# Substitutions in a helical minibinder against a plant 18 kDa Sin3-associated polypeptide

This site asks a binder to cover nonpolar side chains while accommodating exposed backbone groups and nearby charges of both signs. It belongs to the 18 kDa Sin3-associated polypeptide of flowering plants (Mesangiospermae) and is formed by strands and their neighboring loops. All structures and binding outcomes here are computed; none is measured.

Target sequence: MNDGGPKRQGGRPLPPPPRGPPPPSSRPRLEPVDREKTCPLLLRVFTKIGSHHSMDDFSVRGKEPKDEVQIYTWKDATLRELTDLVKEVAPAARRRNAKLSFAFVFPDKNGRFKVQEVGKTLSYGTGRLDDGKALADLGFEIGDYLDVAIL

Starting binder, 90 residues: SKKAMLRRNLEIVRRAVEELERENDLGDEEIARAIRELERRIRRVGRRIERLPEGNRRGDRRIQRLILELIRDFTEAQAELRRIKRARAQ

Co-folded model of the target and the binder:
């Protein structure tokens, strides 16, 4: 199902996912997803150069930031896997010294959206920082957006 | 074969929607309506797969797009159910 990466909204199917589950991390992780038997989820990803989007950027449904990318993935996707997908569609993320900061976007109990940082990766530097941490390990919930600051 | 792959992908979605129906233990009517619509669309896509001529690349791509649309709409229904349950737990 995931052919061609997370490059666009709608249209033809995304490429098959990367090979196998992510490498083990130093923390206990949830069991890997059987990707051949599990329906993927649609993840809405927003990117911004220099900083994360603010909570106010998400306060009105339907008026989220325009630079959205839609990714079909599973809860066992690691931040390294997501970094590689972002690099396919965001040239700034392919810069040699780029660092990516990941945040989950979700409403709090009062309905106000929060942008909560959950980890960082290097554009180049596999196995470093939070590369091995999966969405599920980081507390991802279905319906959360992903905000990516390209630093 | 491409038909076999399309059937398998659709079956994965069908099973996920069945599980979503079981998760709608609150009986929310909007979620139930969304589930019934997904089920109807799944059956329609299934019939299109069975009628698809071999080697029809445009037809293959169209059906793949319909399956992705199902996954998108399933994800949205799942997220809405989770929001409803979270709100009630507070």
């Amino acid at each position: 199902m995931n052919d061609g990466g997370p490059k666009r909204q709608g249209g033809r199917p995304l490429p098959p996912p990367p090979r196998g589950p992510p490498p083990p991390s130093s923390r206990p992780r949830l069991e890997p997803v059987d990707r051949e038997k599990t329906c993927p989820l649609l993840l809405r990803v927003f990117t911004k150069i220099g900083s994360h989007h603010s909570m106010d950027d998400f306060s009105v449904r339907g008026k989220e930031p325009k630079d959205e990318v839609q990714i079909y993935t599973w809860k066992d996707a690691t931040l390294r896997e997501l970094t590689d997908l972002v690099k396919e569609v965001a040239p700034a993320a392919r810069r040699r010294n780029a660092k990516l900061s990941f945040a989950f976007v979700f409403p709090d109990k009062n309905g106000r959206f929060k942008v909560q940082e959950v980890g960082k990766t290097l554009s180049y530097g596999t196995g470093r920082l939070d590369d091995g941490k999966a969405l599920a390990d980081l507390g991802f919930e279905i319906g959360d957006y992903l905000d990516v600051a390209i630093l | 074969s491409k038909k076999a792959m399309l059937r398998r992908n659709l079956e994965i979605v069908r099973r996920a929607v069945e599980e979503l129906e079981r998760e709608n233990d609150l009986g929310d009517e909007e979620i139930a309506r969304a589930i019934r619509e997904l089920e109807r669309r799944i059956r329609r896509v299934g019939r299109r797969i069975e009628r698809l001529p071999e080697g029809n690349r445009r037809g293959d791509r169209r059906i793949q797009r319909l399956i992705l649309e199902l996954i998108r709409d399933f994800t949205e229904a799942q997220a809405e159910l989770r929001r409803i349950k979270r709100a009630r737990a507070q």

The starting binder approaches mainly through helix 3. Its Leu68 and Ile71 lie against target Tyr72, its Arg72 and Thr75 against target Leu42, and its Gln78 and Ala79 against target Ile142. Ile12 and Ala16 of helix 1 join Ile71 and Phe74 around target Cys39. Each mutant is built on the running best, initially this design, and compared with it. Substitutions always refer to the binder.

## Q64S/R72M/R83Y

With Q64S/R72M/R83Y included, the binder is predicted to track the running best closely. Position 64 in helix 3 has no lasting target contact as either residue. Met72 rests on target Leu42 as arginine does, suggesting that the hydrocarbon part of the side chain supplies this contact. Tyr83 removes a positive charge near target Arg61 and meets target Pro16 instead. Relieving that repulsion looks helpful, but the pose shifts with no net benefit, and the starting design stays.

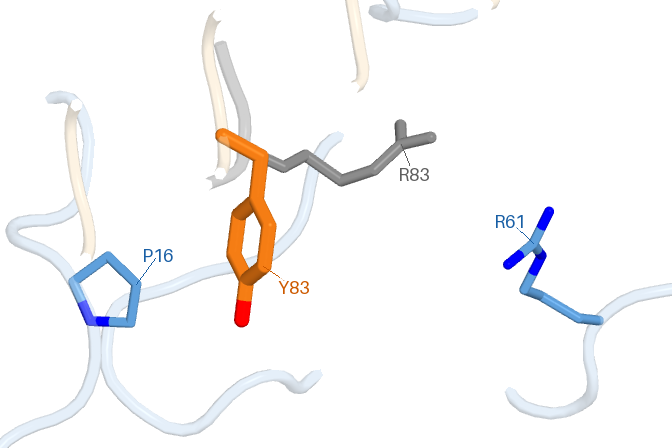
R83Y near target Pro16 and Arg61, with the old side chain gray, the new one orange and target residues blue. Dashes in these pictures mark polar contacts in a single prediction; a bond that most other predictions lack is treated as absent in the text.

## L68W/T75F

Once L68W/T75F is introduced, the binder is expected to bind far more weakly. In the running best, Leu68 lies against target Tyr72 and hydrogen bonds to it through its own backbone, while Thr75 touches target Leu42 and hydrogen bonds to that residue's backbone. The mutant has no reliable placement. Both aromatic rings may be too bulky, and phenylalanine lacks threonine's hydroxyl, but the two substitutions cannot be separated. Neither is kept.

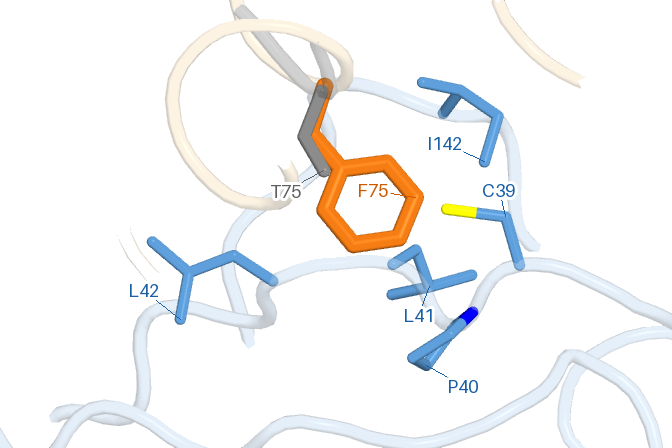
T75F overlaid on the earlier pose, with target Cys39, Pro40, Leu41, Leu42 and Ile142.

## R86K

For R86K, the prediction points to an affinity gain. Arg86, near the end of helix 3, only grazes target Pro107 and Glu141, whereas Lys86 forms a salt bridge with Glu141. The charge is unchanged, so the shorter side chain probably presents it better to the carboxylate in this pose. This mutant becomes the running best.

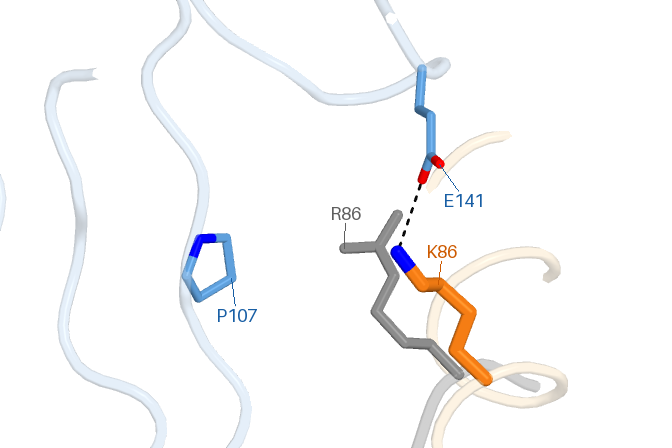
R86K beside target Pro107 and Glu141.

## V13Y/K86Q

If V13Y/K86Q is engineered into the binder, the target is predicted to find it a far looser partner. Val13 of helix 1 sits at the margin of target Cys39, where tyrosine may lack room, and neutral glutamine cannot preserve the salt bridge from Lys86 to target Glu141. The model cannot place the mutant with confidence, and either substitution could be responsible. Both are dropped.

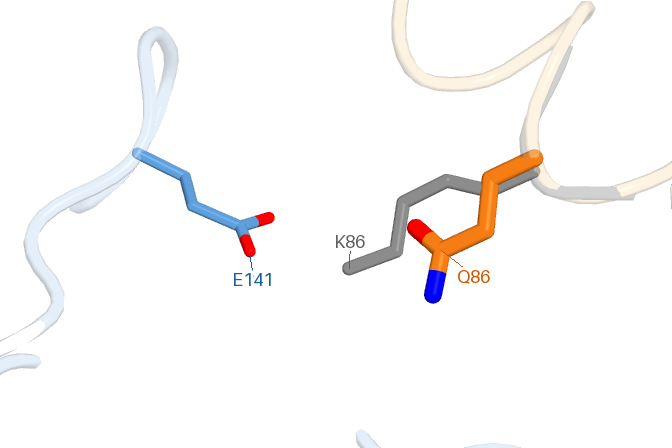
K86Q overlaid on the earlier pose, with target Glu141.

## A16G/T75L

The computed verdict on A16G/T75L is a large loss. Glycine removes the methyl group that Ala16 sets against target Cys39. Leucine could offer nonpolar surface to target Leu42, but has no hydroxyl to bond with its backbone as Thr75 does. No dependable binding geometry emerges. This echoes the earlier replacement of Thr75, although that too has a companion substitution. The running best is unchanged.

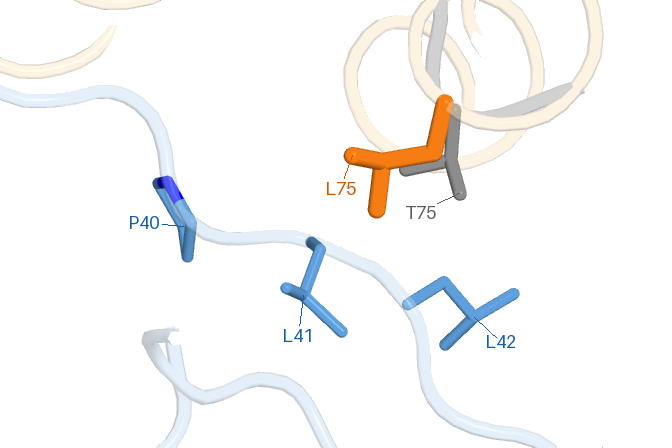
T75L overlaid on the earlier pose, with target Pro40, Leu41 and Leu42.

## I71V/R72V/R82K

As long as it carries I71V/R72V/R82K, the binder is predicted to fall far short of the running best. All three helix 3 side chains become shorter. Beforehand, Ile71 fits against target Cys39, Pro40 and Tyr72, and binder Arg72 covers target Leu42. Arg82 lies along target Glu141 and Ile142, forms salt bridges with Glu141 and Asp144, and hydrogen bonds to the Ile142 backbone. The mutant's placement is uncertain. Lost reach and valine's modest helix propensity may both contribute, and none of the substitutions is retained.

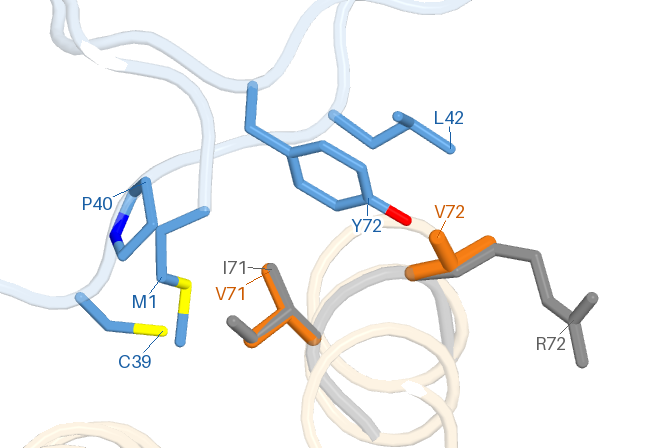
I71V and R72V overlaid on the earlier pose, with target Met1, Cys39, Pro40, Leu42 and Tyr72.

## A4E

After A4E is introduced, the modelled binder is neither appreciably tighter nor weaker. Position 4 lies early in helix 1 and makes no persistent target contact as alanine or glutamate, so the added charge probably has little to act on. Ala4 stays.

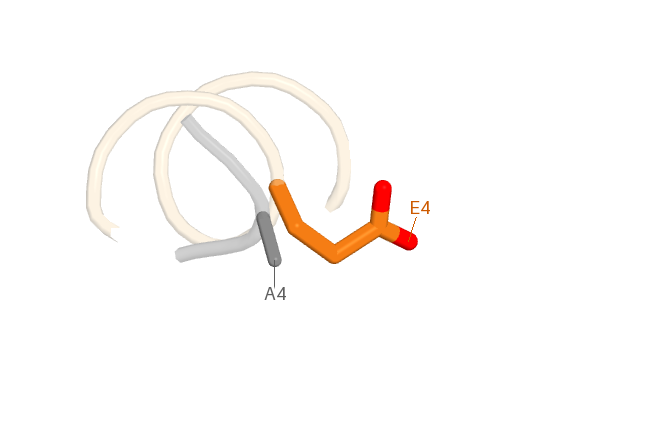
A4E, with no target residue close enough to draw.

## N9P/R72Q/R82Q

For N9P/R72Q/R82Q, the calculation indicates an affinity loss. Gln72 still lies against target Leu42, but Gln82 gives up arginine's contacts with target Glu141, Ile142 and Asp144. The backbone hydrogen bond from binder Leu68 to target Tyr72 also disappears. Position 9 has no stable target contact in either design, yet proline could disrupt helix 1, so the loss cannot be assigned to position 82 alone. The mutant is set aside.

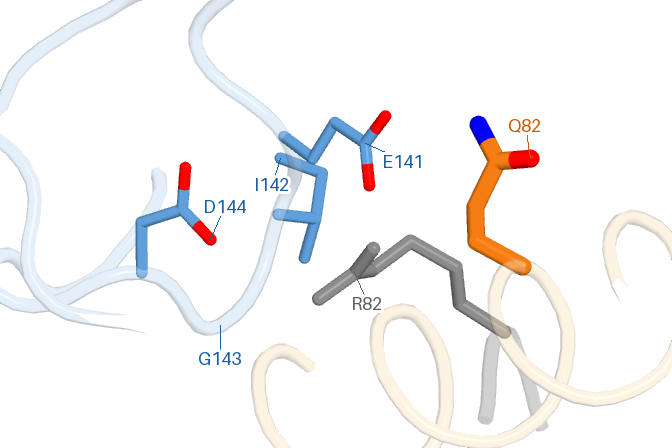
R82Q near target Glu141, Ile142, Gly143 and Asp144.

## L68E/R72Q/Q78H

If the binder receives L68E/R72Q/Q78H, the target is expected to hold it more loosely. The pose is different. Glu68 merely skims target Pro13, Leu42, Gln70 and Tyr72, replacing leucine's close contact with Tyr72. Gln72 leaves target Leu42 to hydrogen bond with target Arg8, and His78 meets target Cys39 where glutamine meets Ile142. A carboxylate plausibly suits the aromatic surface less well than leucine, though all three substitutions may drive the rearrangement. None is carried forward.

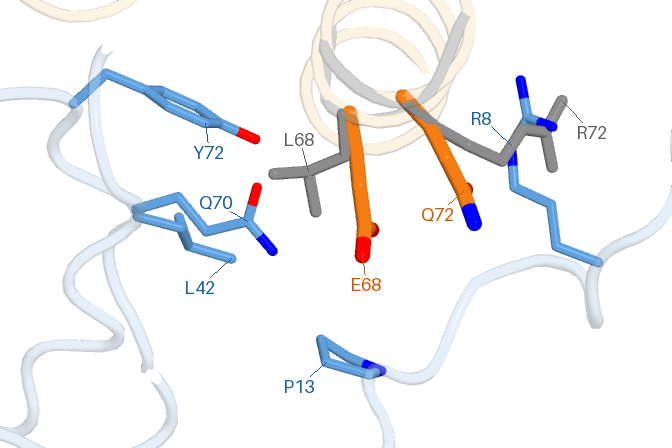
L68E and R72Q, with the old binder overlaid on the new pose, near target Arg8, Pro13, Leu42, Gln70 and Tyr72.

## I71T/K86R

The predicted result of I71T/K86R is a large loss. Threonine puts a smaller, polar group where Ile71 contacts target Cys39, Pro40 and Tyr72, and the lysine that pairs with target Glu141 reverts to arginine. The complex is no longer modelled reliably. Because the starting design docks with Arg86, I71T is the likelier main cause, with the reversion perhaps adding to it. Both are discarded.

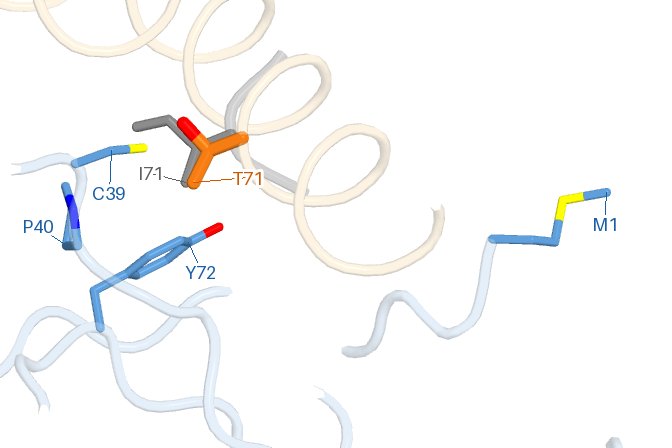
I71T beside target Met1, Cys39, Pro40 and Tyr72.

## E39L/R57E

With E39L/R57E present, the binder is predicted to outbind the running best. Neither position 39 in helix 2 nor position 57 in helix 3 maintains a target contact before or after, so contacts do not explain the gain. An effect on helix stability or overall charge is possible. The pair is carried into the new running best.

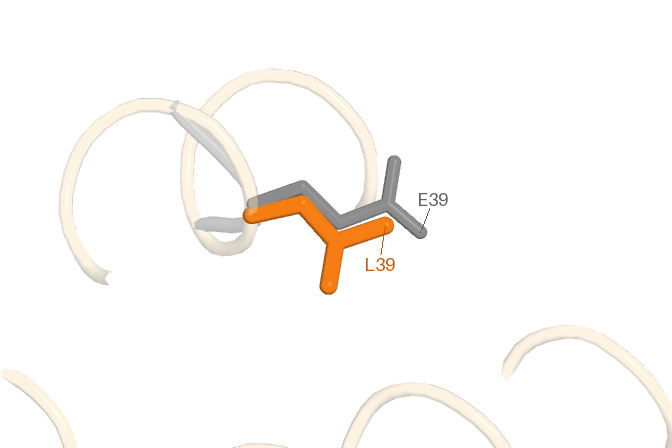
E39L, with the old binder overlaid on the new pose and no target residue close enough to draw.

## A16G/N56S/F74N

Once A16G/N56S/F74N is in place, the predicted binding becomes tighter. Gly16 and Asn74 only brush target Cys39, which alanine and phenylalanine contact more fully, and loop position 56 remains without a steady partner. Binder Arg15 gains contact with target Lys37, while Ile71 loses Cys39 and Leu68 loses its backbone hydrogen bond to target Tyr72.

The contacts do not readily explain the gain, though smaller side chains may let the helices settle differently. Glycine's acceptance here also points toward T75L as the main liability in A16G/T75L, albeit in another background. All three substitutions join the running best.

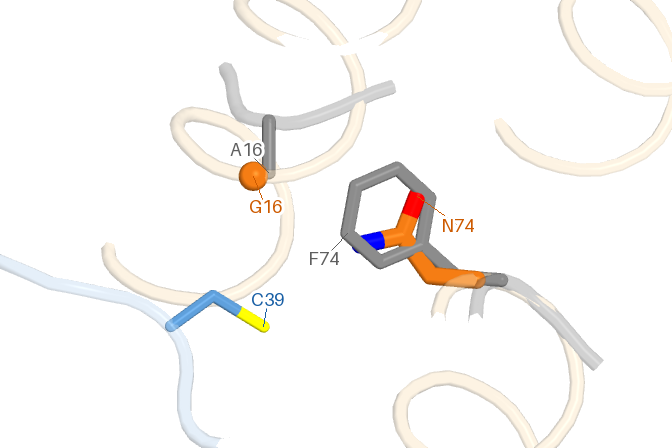
A16G and F74N beside target Cys39.

## V13W/R72V/T75F

For V13W/R72V/T75F, the model signals a large affinity loss and finds no trustworthy docking arrangement. Tryptophan adds bulk where Val13 just reaches target Cys39, and valine shortens the side chain covering target Leu42. Phenylalanine replaces Thr75, which now touches target Ile142 as well as Leu42 and still bonds to the Leu42 backbone. Each resembles or repeats a substitution from an earlier large predicted loss, but none is isolated. The running best stands.

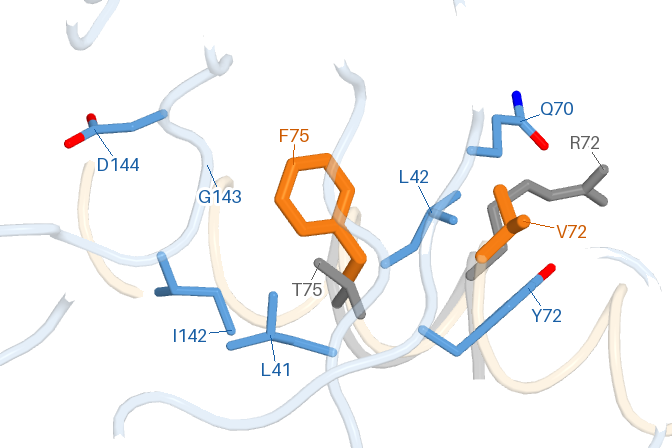
T75F and R72V overlaid on the earlier pose, with target Leu41, Leu42, Gln70, Tyr72, Ile142, Gly143 and Asp144.

## E57R/R72K/K86R

If E57R/R72K/K86R is built in, the target is predicted to find an essentially unchanged partner. The pose shifts, position 57 still lacks a stable contact, and Lys72 keeps the contact with target Leu42. Arg86 now forms the salt bridge to target Glu141, so lysine's earlier advantage appears to depend on context. Reverting position 57 brings no evident cost in this combination, hinting that Leu39 matters more within its pair. The mutant is not adopted.

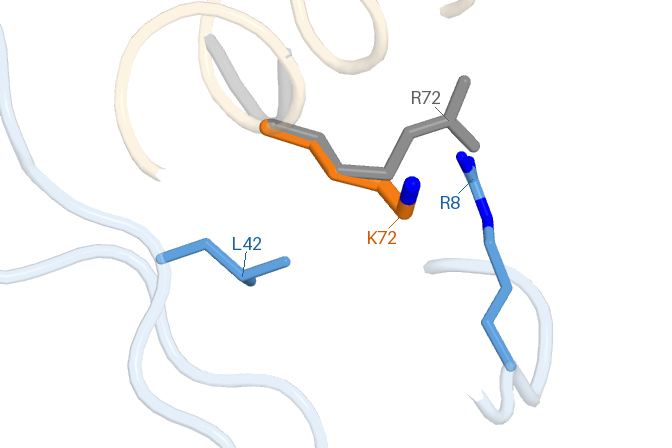
R72K, with the old binder overlaid on the new pose, near target Arg8 and Leu42.

## Q64V/R82N

The computed verdict on Q64V/R82N is neutral. Position 64 again makes no sustained contact. In the running best, Arg82 lies against target Glu141 and Ile142 without its earlier salt bridges, whereas Asn82 only grazes Ile142. The pose shifts, and binder Thr75 loses contact with Ile142. Arginine thus seems dispensable at position 82 in this background, perhaps because its polar bonds are already absent. Neither substitution is kept.

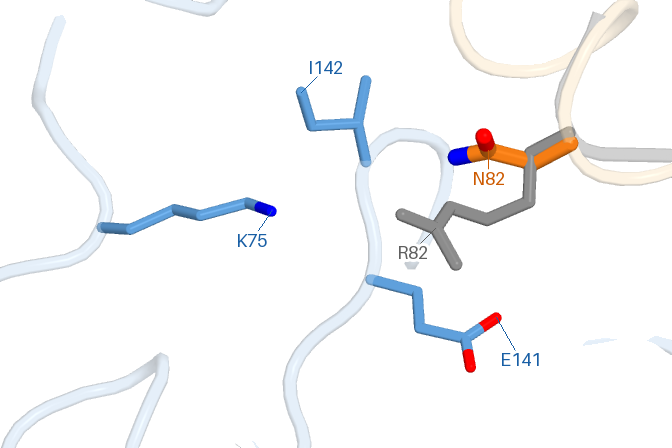
R82N near target Lys75, Glu141 and Ile142.

## The best design

The overall best carries A16G/E39L/N56S/R57E/F74N/R86K. It is predicted to bind far better than the starting design, with a confidently modelled interface.

Final binder: SKKAMLRRNLEIVRRGVEELERENDLGDEEIARAIRELLRRIRRVGRRIERLPEGSERGDRRIQRLILELIRDNTEAQAELRRIKKARAQ

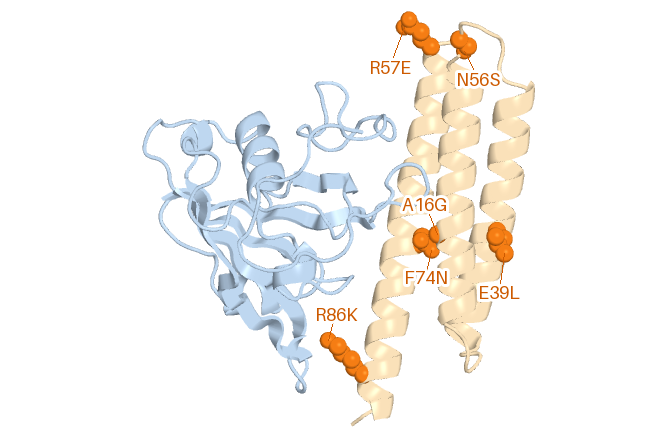
The final complex, with the target pale blue, the binder pale orange and side chains that differ from the start as orange spheres.

## What the target wants from a binder

The predictions favor an interface carried by helix 3, with helix 1 adding Ile12 against target Glu36, Thr38 and Cys39, and Arg15 against target Lys37. At the center, they favor aliphatic Leu68 and Ile71 on target Tyr72, with Ile71 also reaching Pro40, and a small hydroxyl-bearing Thr75 bonded to the target Leu42 backbone. Position 72 appears to need length more than charge, since arginine, lysine and methionine all cover Leu42 with comparable predicted outcomes.

Farther along, binder Gln78 and Arg82 meet target Ile142, although position 82 can tolerate asparagine. A positive residue at position 86 is favored opposite target Glu141, with lysine better in the one direct comparison. Small or polar residues at positions 16 and 74 are accommodated together near target Cys39.

The predictions argue against aromatic bulk at binder position 13, tryptophan or glutamate at 68, smaller residues at 71, valine at 72, proline in helix 1, and larger hydrophobic replacements for Thr75. Each warning comes from combined substitutions and remains an inference.